# Antibody Fv variants against a bacterial DUF4326 protein

The target was a bacterial DUF4326 domain-containing protein, possibly a single domain of it. Its binding site consisted mostly of loops rich in arginine, proline and aromatic residues.

Target sequence: MTKPKVLRRGGIGVPRDAIYVGRPTKWGNPYVIGRDGTRKAVIQKYRLWLEGNEDLLAALPDLRGKTLTCWCAPRACHADILLEKANA

Starting Fv: VH: EVQLVESGGGLVQPGGSLRLSCAASGFTSTVYYDNWVRQAPGKGLEWVGEIRNINGTYTTHYAESVKGRFTISRDDSKNSLYLQMNSLKTEDTAVYYCARREFLSGPSSSLERYSDPWGQGTTVTVSS VL: DIVMTQTPLSLSVTPGQPASISCKSSQSYEESDIPGDLNWVLQKPGQSPQRLIYELSKRFSGVPDRFSGSGSGTDFTLKISRVEAEDVGVYYCMQYVRYMTFGQGTKLEIK

Folding the sequences together gives this model.
Amino acid sequence: MTKPKVLRRGGIGVPRDAIYVGRPTKWGNPYVIGRDGTRKAVIQKYRLWLEGNEDLLAALPDLRGKTLTCWCAPRACHADILLEKANA
Amino acid sequence: EVQLVESGGGLVQPGGSLRLSCAASGFTSTVYYDNWVRQAPGKGLEWVGEIRNINGTYTTHYAESVKGRFTISRDDSKNSLYLQMNSLKTEDTAVYYCARREFLSGPSSSLERYSDPWGQGTTVTVSS
Amino acid sequence: DIVMTQTPLSLSVTPGQPASISCKSSQSYEESDIPGDLNWVLQKPGQSPQRLIYELSKRFSGVPDRFSGSGSGTDFTLKISRVEAEDVGVYYCMQYVRYMTFGQGTKLEIK
């Protein structure tokens, strides 16, 4: 069975039911590489922010089993956290 | 409908101070970035600075040309953004706009509701 | 910092003819993220800036479909398929990956 994954928005092979998780959607990462730290630090900041956000946590089931898209893929980004949390 | 309205512009001498205000209405998101952008006469758009609100934690950033002289703040009870301008120079003469980047709060399909509004501007003239 | 460079800086077009404006970002650590937050803004004479395009190619509500945005990598383009008199003004590309950075602007005039 193919596992849900993160793909680049507008890329080849993106399913029609894929969910865009970049800005300006509620899923977008409010932390910015450079201003808020390295890529790794920014992703960790996103994880902590998401874990403290009751509204987003309650919405995570909407992402379960779905391909997620963002402009950051294939580089590591906040969508990796969303994929992990939604399919746990 | 979302709106931003700037005020507080005027004529001031070099070395003087002014405080600009930007009143926001119609916004529902708790995550947003507020910006000041200026345009000197006959020139292009120039970013001045930003204040970000991430769940009540505020951070600010400024263009080098204004750092140390300008301060951005907010009053959440009035949903208002401020630009305190000190030690004004003639090159600060411009129309000042406020602009907001809002993260959408409703269902993610609401990109048709996405707006990235700009105010209509307030004029600051620094002249001796 | 990301620098945005527009060409041409001035453009004179016969009504009904197409127009094309180029915007090129400097190469930077974050350049792969720029298409997700590439915007086009129009400032008509005597008015404040108004939004045209967000996320590379998406038109804001009320923007005519003769405006289209495209690009990849560091090279971006705004096209107007048939220029009308109401299209005169200065066009800016803008990215907001880290903080707002504007191109120099392109003045569009009717010939």
């Amino acid at each position: 069975m193919t596992k849900p994954k993160v793909l680049r928005r507008g890329g080849i092979g993106v399913p029609r039911d894929a969910i865009y998780v970049g800005r300006p959607t509620k899923w977008g990462n409010p932390y910015v590489i450079g201003r808020d730290g390295t890529r790794k630090a920014v992703i960790q900041k996103y994880r902590l922010w998401l874990e403290g956000n009751e509204d987003l946590l309650a919405a995570l089931p909407d992402l379960r089993g779905k391909t997620l898209t963002c402009w950051c893929a294939p580089r590591a980004c906040h969508a990796d956290i969303l994929l992990e949390k939604a399919n746990a | 409908e979302v709106q931003l309205v700037e005020s507080g512009g005027g004529l001031v001498q070099p070395g003087g101070s002014l405080r600009l205000s930007c009143a926001a209405s119609g916004f529902t998101s708790t995550v947003y970035y507020d910006n000041w952008v200026r345009q000197a006469p006959g020139k292009g758009l120039e970013w001045v600075g930003e204040i970000r609100n991430i769940n009540g934690t505020y951070t600010t950033h400024y263009a080098e040309s204004v750092k140390g002289r300008f301060t951005i703040s907010r009053d959440d009870s009035k949903n208002s953004l401020y630009l305190q301008m000190n030690s004004l120079k003639t090159e600060d003469t411009a129309v000042y706009y406020c602009a907001r980047r809002e993260f959408l709060s409703g269902p993610s399909s609401s990109l048709e509701r996405y707006s990235d509004p700009w105010g209509q501007g307030t004029t600051v003239t620094v002249s001796s | 910092d990301i620098v945005m460079t527009q060409t041409p800086l001035s453009l004179s077009v016969t009504p009904g003819q197409p127009a094309s404006i180029s915007c090129k970002s400097s190469q930077s650590y974050e350049e792969s993220d720029i298409p997700g937050d590439l915007n086009w803004v129009l400032q008509k004479p005597g008015q404040s800036p108004q939004r045209l395009i967000y996320e590379l190619s998406k038109r804001f509500s009320g923007v005519p479909d003769r405006f289209s945005g495209s690009g990849s990598g560091t090279d971006f383009t705004l096209k107007i398929s048939r220029v009308e008199a109401e299209d005169v003004g200065v066009y800016y590309c803008m990215q907001y990956v880290r903080y707002m950075t504007f191109g120099q602007g392109t003045k569009l005039e009717i010939k």

All structures, and every verdict on whether binding rose, fell or held, were computed rather than measured. Numbering is sequential along each chain.

Initially, heavy CDR-H3 lay against the target loop from Arg23 to Pro30, while CDR-H2 formed salt bridges with target Arg35 and Asp36. The light chain reached target Arg9, Tyr20, Arg23, Arg35 and Trp71. Each design was compared with its parent sequence, the best one so far.

## 1. Light Gly36 to Met and Val97 to Asp

This pair scored below the parent sequence. Light Gly36 had grazed target Trp71, and the light Val97 backbone had hydrogen-bonded to target Arg23. The variant could not be placed reliably, and neither substitution could be singled out.

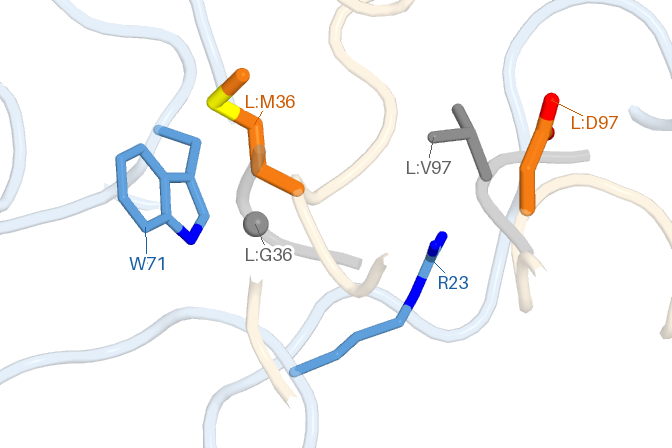
Light Gly36 to Met and Val97 to Asp, with old side chains gray, new ones orange, and target Arg23 and Trp71 blue. Dashes in these pictures mark polar contacts in a single prediction; the text follows the consensus of the predictions, so the two can differ.

## 2. Light Ser32 to Lys

The design scored far below the parent sequence. The serine had sat at the fringe of target Trp71 and Arg75. Lysine may have been repelled by nearby arginines, although no dependable complex was available to show this.

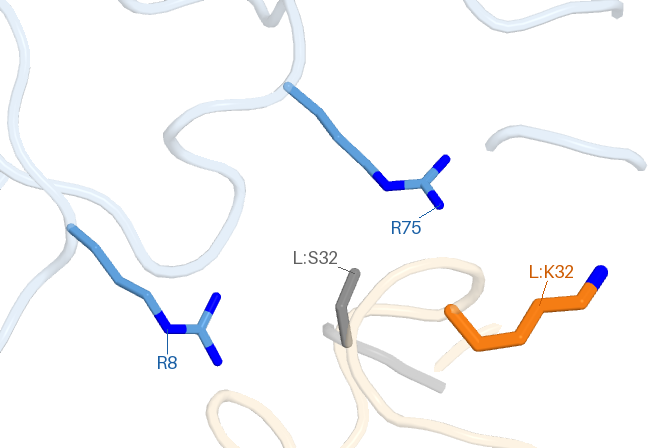
Light Ser32 to Lys, overlaid on the parent pose, with target Arg8 and Arg75.

## 3. Heavy Arg52 to Trp and Tyr114 to Leu

Together these scored below the parent sequence. Heavy Arg52 had formed a salt bridge with target Asp36 and rested against target Arg35 despite their shared charge, while heavy Tyr114 had met target Pro24. The new arrangement was uncertain, but neutral tryptophan could not supply that salt bridge.

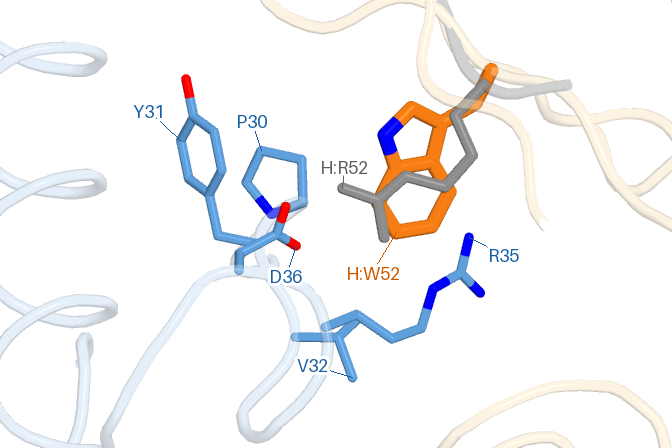
Heavy Arg52 to Trp, overlaid on the parent pose, near target Arg35 and Asp36.

## 4. Heavy Tyr114 to Leu

Alone, this substitution scored about level with the parent sequence and was not kept. Leucine still covered target Pro24. Light Tyr99 gained contact with target Arg35, while CDR-H3 neighbours lost contacts with target Pro24 and Lys26. The result implicated heavy Arg52 to Trp in design 3's decline.

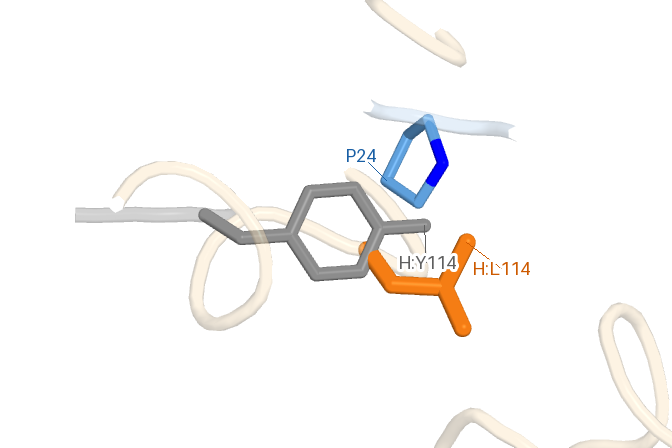
Heavy Tyr114 to Leu beside target Pro24, with the parent overlaid on the new pose.

## 5. Light Asp33 to Ser

Serine here scored far below the parent sequence. The aspartate had only brushed target Trp71 and Cys72, too little to explain the drop, and the variant had no reliable placement. Negative charge may have mattered near this basic surface.

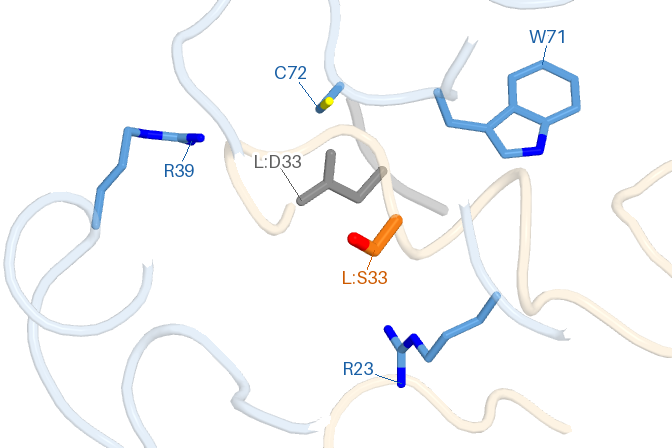
Light Asp33 to Ser with target Arg23, Arg39, Trp71 and Cys72.

## 6. Heavy Arg52 to Asp, Ile54 to Tyr, Ser108 to Met and Tyr114 to Trp

The combination scored far below the parent sequence. Heavy Ile54 had rested on target Pro30 and Tyr31, and heavy Tyr114 on target Pro24, whereas heavy Ser108 had no steady partner. No trustworthy complex emerged. Added bulk or repulsion between heavy Asp52 and target Asp36 could have contributed.

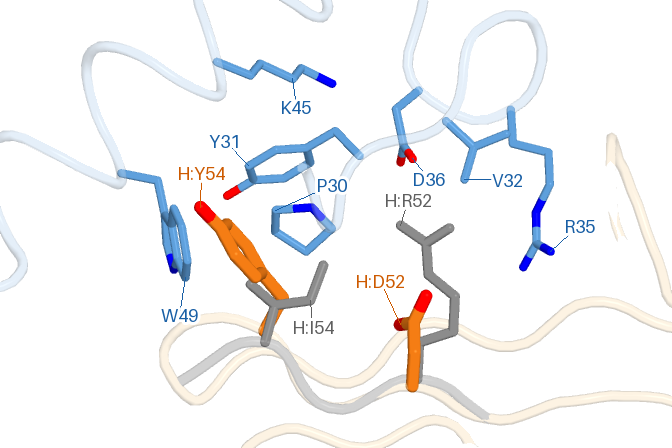
Heavy Ile54 to Tyr and Arg52 to Asp, overlaid on the parent pose, near target Pro30, Tyr31, Arg35 and Asp36.

## 7. Heavy Arg52 to Lys and Ser108 to His, light Pro35 to Asp and Val97 to Leu

This design scored far below the parent sequence. Lysine preserved the positive charge facing target Asp36, but aspartate replaced a proline that had leaned on target Trp71. With the binding geometry uncertain, the cause remained unresolved.

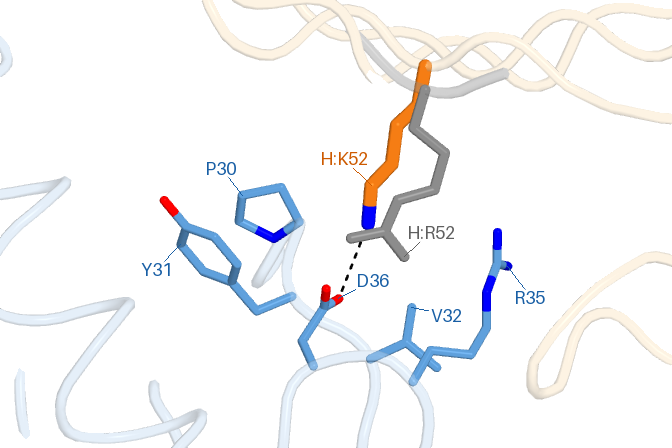
Heavy Arg52 to Lys near target Arg35 and Asp36.

## 8. Heavy Tyr114 to Phe and light Tyr29 to Ser

The pair scored far above the parent sequence and was carried forward. Phenylalanine, lacking tyrosine's hydroxyl, kept a ring against target Pro24. Light Ser29 made a backbone hydrogen bond to target Arg75, which tyrosine had only grazed. Light Glu30 and Tyr99 also settled against target Ile33 and Arg35, respectively. Either substitution, or both, could have produced the gain.

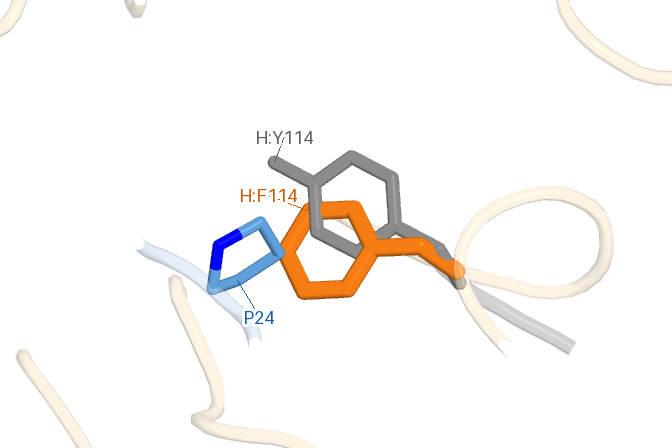
Heavy Tyr114 to Phe beside target Pro24.

## 9. Heavy Tyr33 to Leu, Arg52 to Glu and Glu102 to Met, light Leu56 to Arg

These scored far below the new parent sequence, with no dependable complex. Leucine could not reproduce the hydrogen bond from heavy Tyr33 to the target Pro30 backbone, and heavy Glu52 may have repelled target Asp36. The other two positions had made only marginal contact.

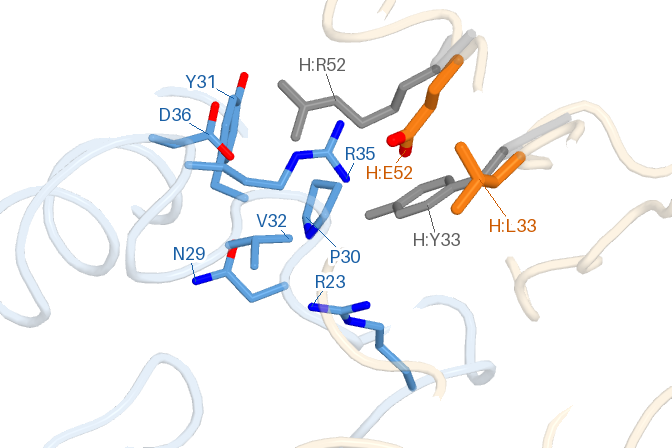
Heavy Arg52 to Glu and Tyr33 to Leu, overlaid on the parent pose, near target Pro30, Arg35 and Asp36.

## 10. Heavy Glu102 to Gln, Ser108 to Phe and Phe114 to Tyr, light Arg98 to Lys

The design scored far below the parent sequence. Light Arg98 had lain against target Val32, with a backbone hydrogen bond to target Arg35. Heavy Ser108 had skirted target Tyr20 and Trp27, where phenylalanine might not fit. The model was too uncertain to assign a cause.

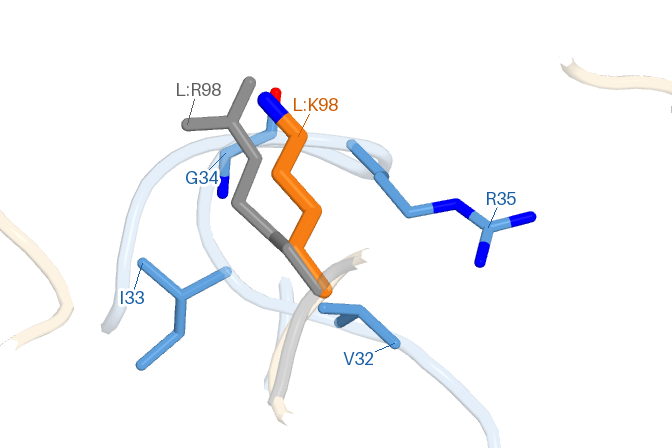
Light Arg98 to Lys, overlaid on the parent pose, with target Val32 through Arg35.

## 11. Heavy Leu104 to Gly and Phe114 to Asp, light Ser32 to Asp and Pro35 to Asp

This set scored far below the parent sequence and could not be positioned with confidence. The heavy Leu104 backbone had hydrogen-bonded to target Pro24 and Lys26, an arrangement flexible glycine might loosen. Aspartates also replaced the nonpolar partners of target Pro24 and Trp71, probably a poor match for those rings.

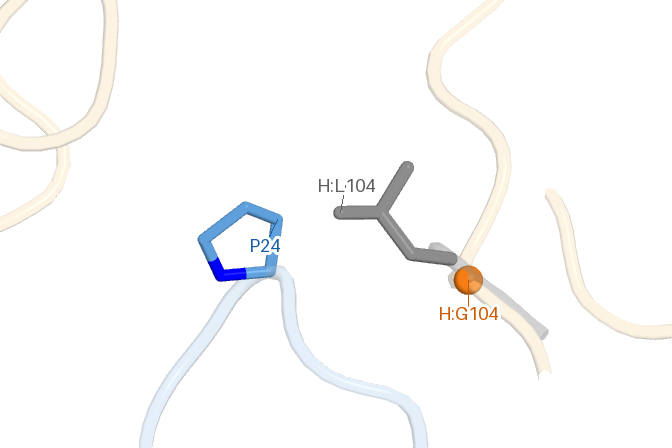
Heavy Leu104 to Gly beside target Pro24.

## 12. Heavy Phe103 to Trp and Phe114 to Gly

The two substitutions scored below the parent sequence. Tryptophan retained the contacts with target Arg23 and Gly28 through Pro30, adding a hydrogen bond to the Gly28 backbone. However, heavy Gly114 and Leu111 both lost their hold on target Pro24, which may have outweighed any benefit.

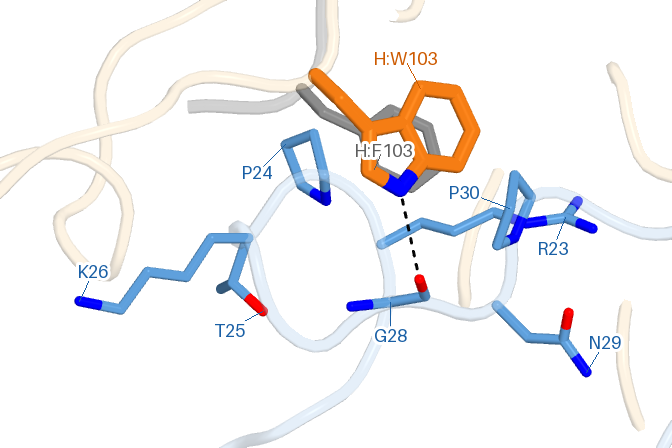
Heavy Phe103 to Trp with target Arg23, Gly28, Asn29 and Pro30.

## 13. Light Val97 to Tyr

Tyrosine scored above the parent sequence and was retained. The backbone hydrogen bond to target Arg23 persisted, while the longer side chain reached target Val32 and hydrogen-bonded to the target Ile33 backbone. That added reach plausibly explained the gain. At target Arg35, a hydrogen bond from heavy Thr59 appeared and one from light Arg98 disappeared.

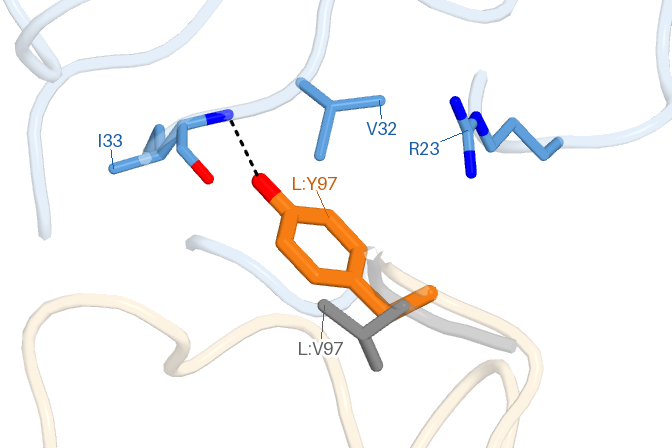
Light Val97 to Tyr with target Arg23, Val32 and Ile33.

## 14. Heavy Glu102 to Gln, light Ser29 to Tyr, Glu31 to Asp and Pro35 to Thr

Scoring far above the parent sequence, this design replaced it. Light Tyr29 exchanged serine's bond to target Arg75 for packing against target Ile33 and Gly34. Light Asp31 formed a salt bridge with Arg75, whereas glutamate had merely brushed Ile33. Light Glu30 also engaged target Thr38 and Arg39. Light Thr35 stayed against target Trp71, and heavy Gln102 remained peripheral. The pattern suggested a better-seated CDR-L1, although no substitution was isolated.

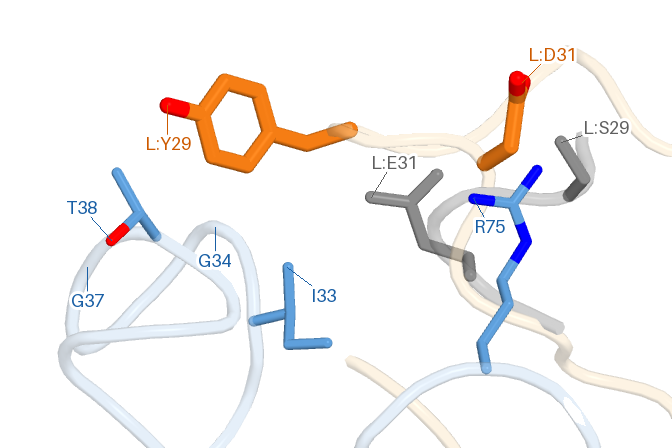
Light Ser29 to Tyr and Glu31 to Asp near target Ile33, Gly34 and Arg75, with the parent overlaid on the new pose.

## 15. Heavy Phe114 to Leu

Leucine scored below the parent sequence. Both side chains met target Pro24, so the contacts did not explain the difference. Since leucine had matched tyrosine in design 4, a ring without a hydroxyl may have suited this spot best.

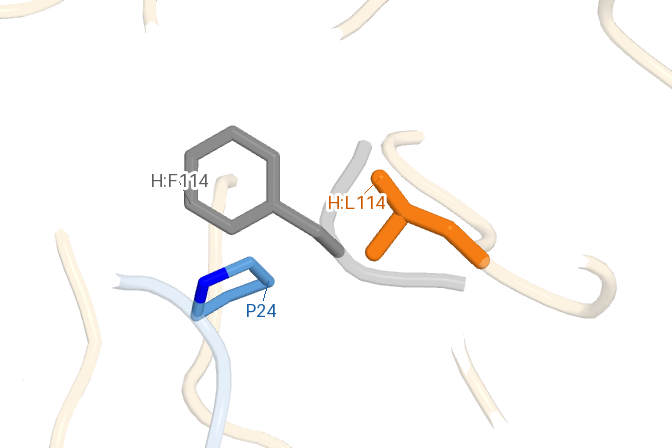
Heavy Phe114 to Leu beside target Pro24, with the parent overlaid on the new pose.

## 16. Light Lys58 to Trp

This substitution scored below the parent sequence. It removed a positive charge near target Arg9, but tryptophan scarcely reached that residue. Relieving the apparent repulsion brought no benefit, for reasons the contacts left unclear.

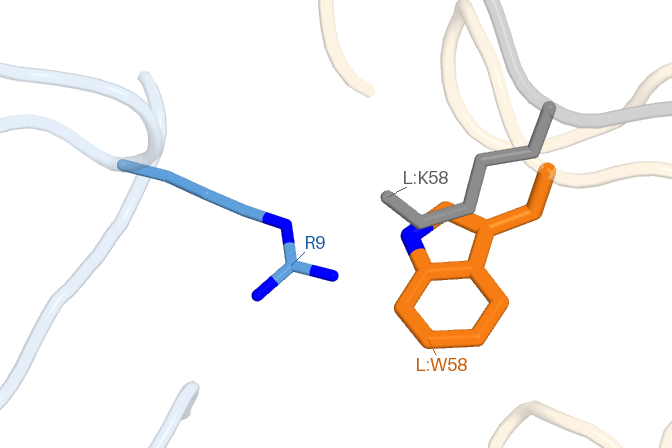
Light Lys58 to Trp beside target Arg9.

## The best design and what the predictions favored

Design 14 was best overall and scored far above the start. It carried heavy Glu102 to Gln and Tyr114 to Phe, with light Glu31 to Asp, Pro35 to Thr and Val97 to Tyr. Light position 29 had returned to tyrosine.

Final Fv: VH: EVQLVESGGGLVQPGGSLRLSCAASGFTSTVYYDNWVRQAPGKGLEWVGEIRNINGTYTTHYAESVKGRFTISRDDSKNSLYLQMNSLKTEDTAVYYCARRQFLSGPSSSLERFSDPWGQGTTVTVSS VL: DIVMTQTPLSLSVTPGQPASISCKSSQSYEDSDITGDLNWVLQKPGQSPQRLIYELSKRFSGVPDRFSGSGSGTDFTLKISRVEAEDVGVYYCMQYYRYMTFGQGTKLEIK

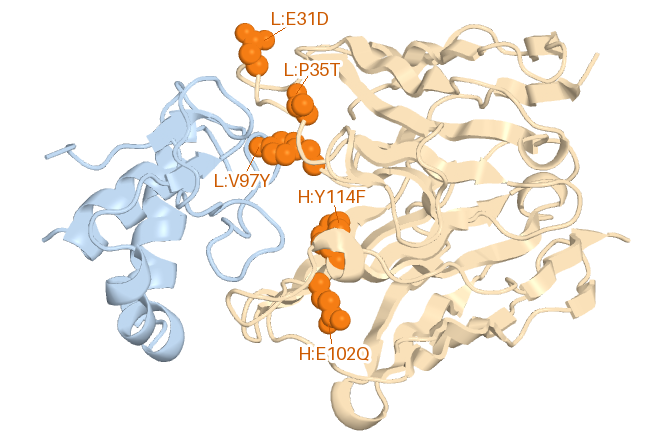
The final complex, with the target pale blue, the binder pale orange and side chains differing from the start as orange spheres.

The predictions favored nonpolar side chains over target Pro24 and Pro30, supplied by heavy Ile54, Phe103, Leu104, Leu111 and Phe114. Tyrosines at heavy 33 and light 97 suited exposed target backbone, while light Tyr29 covered target Ile33 and Gly34.

Around these contacts, the favored design paired acids with arginines: heavy Glu50 with target Arg35, and light Glu30, Asp31, Asp33 and Glu55 with target Arg39, Arg75, Arg8 and Arg9, respectively. Heavy Arg52 complemented target Asp36.

The predictions disfavored lysine at light 32, serine at light 33 and tryptophan at light 58. Designs that replaced heavy Arg52, or put glycine or aspartate at heavy 114, also scored below their parents, although always alongside other substitutions.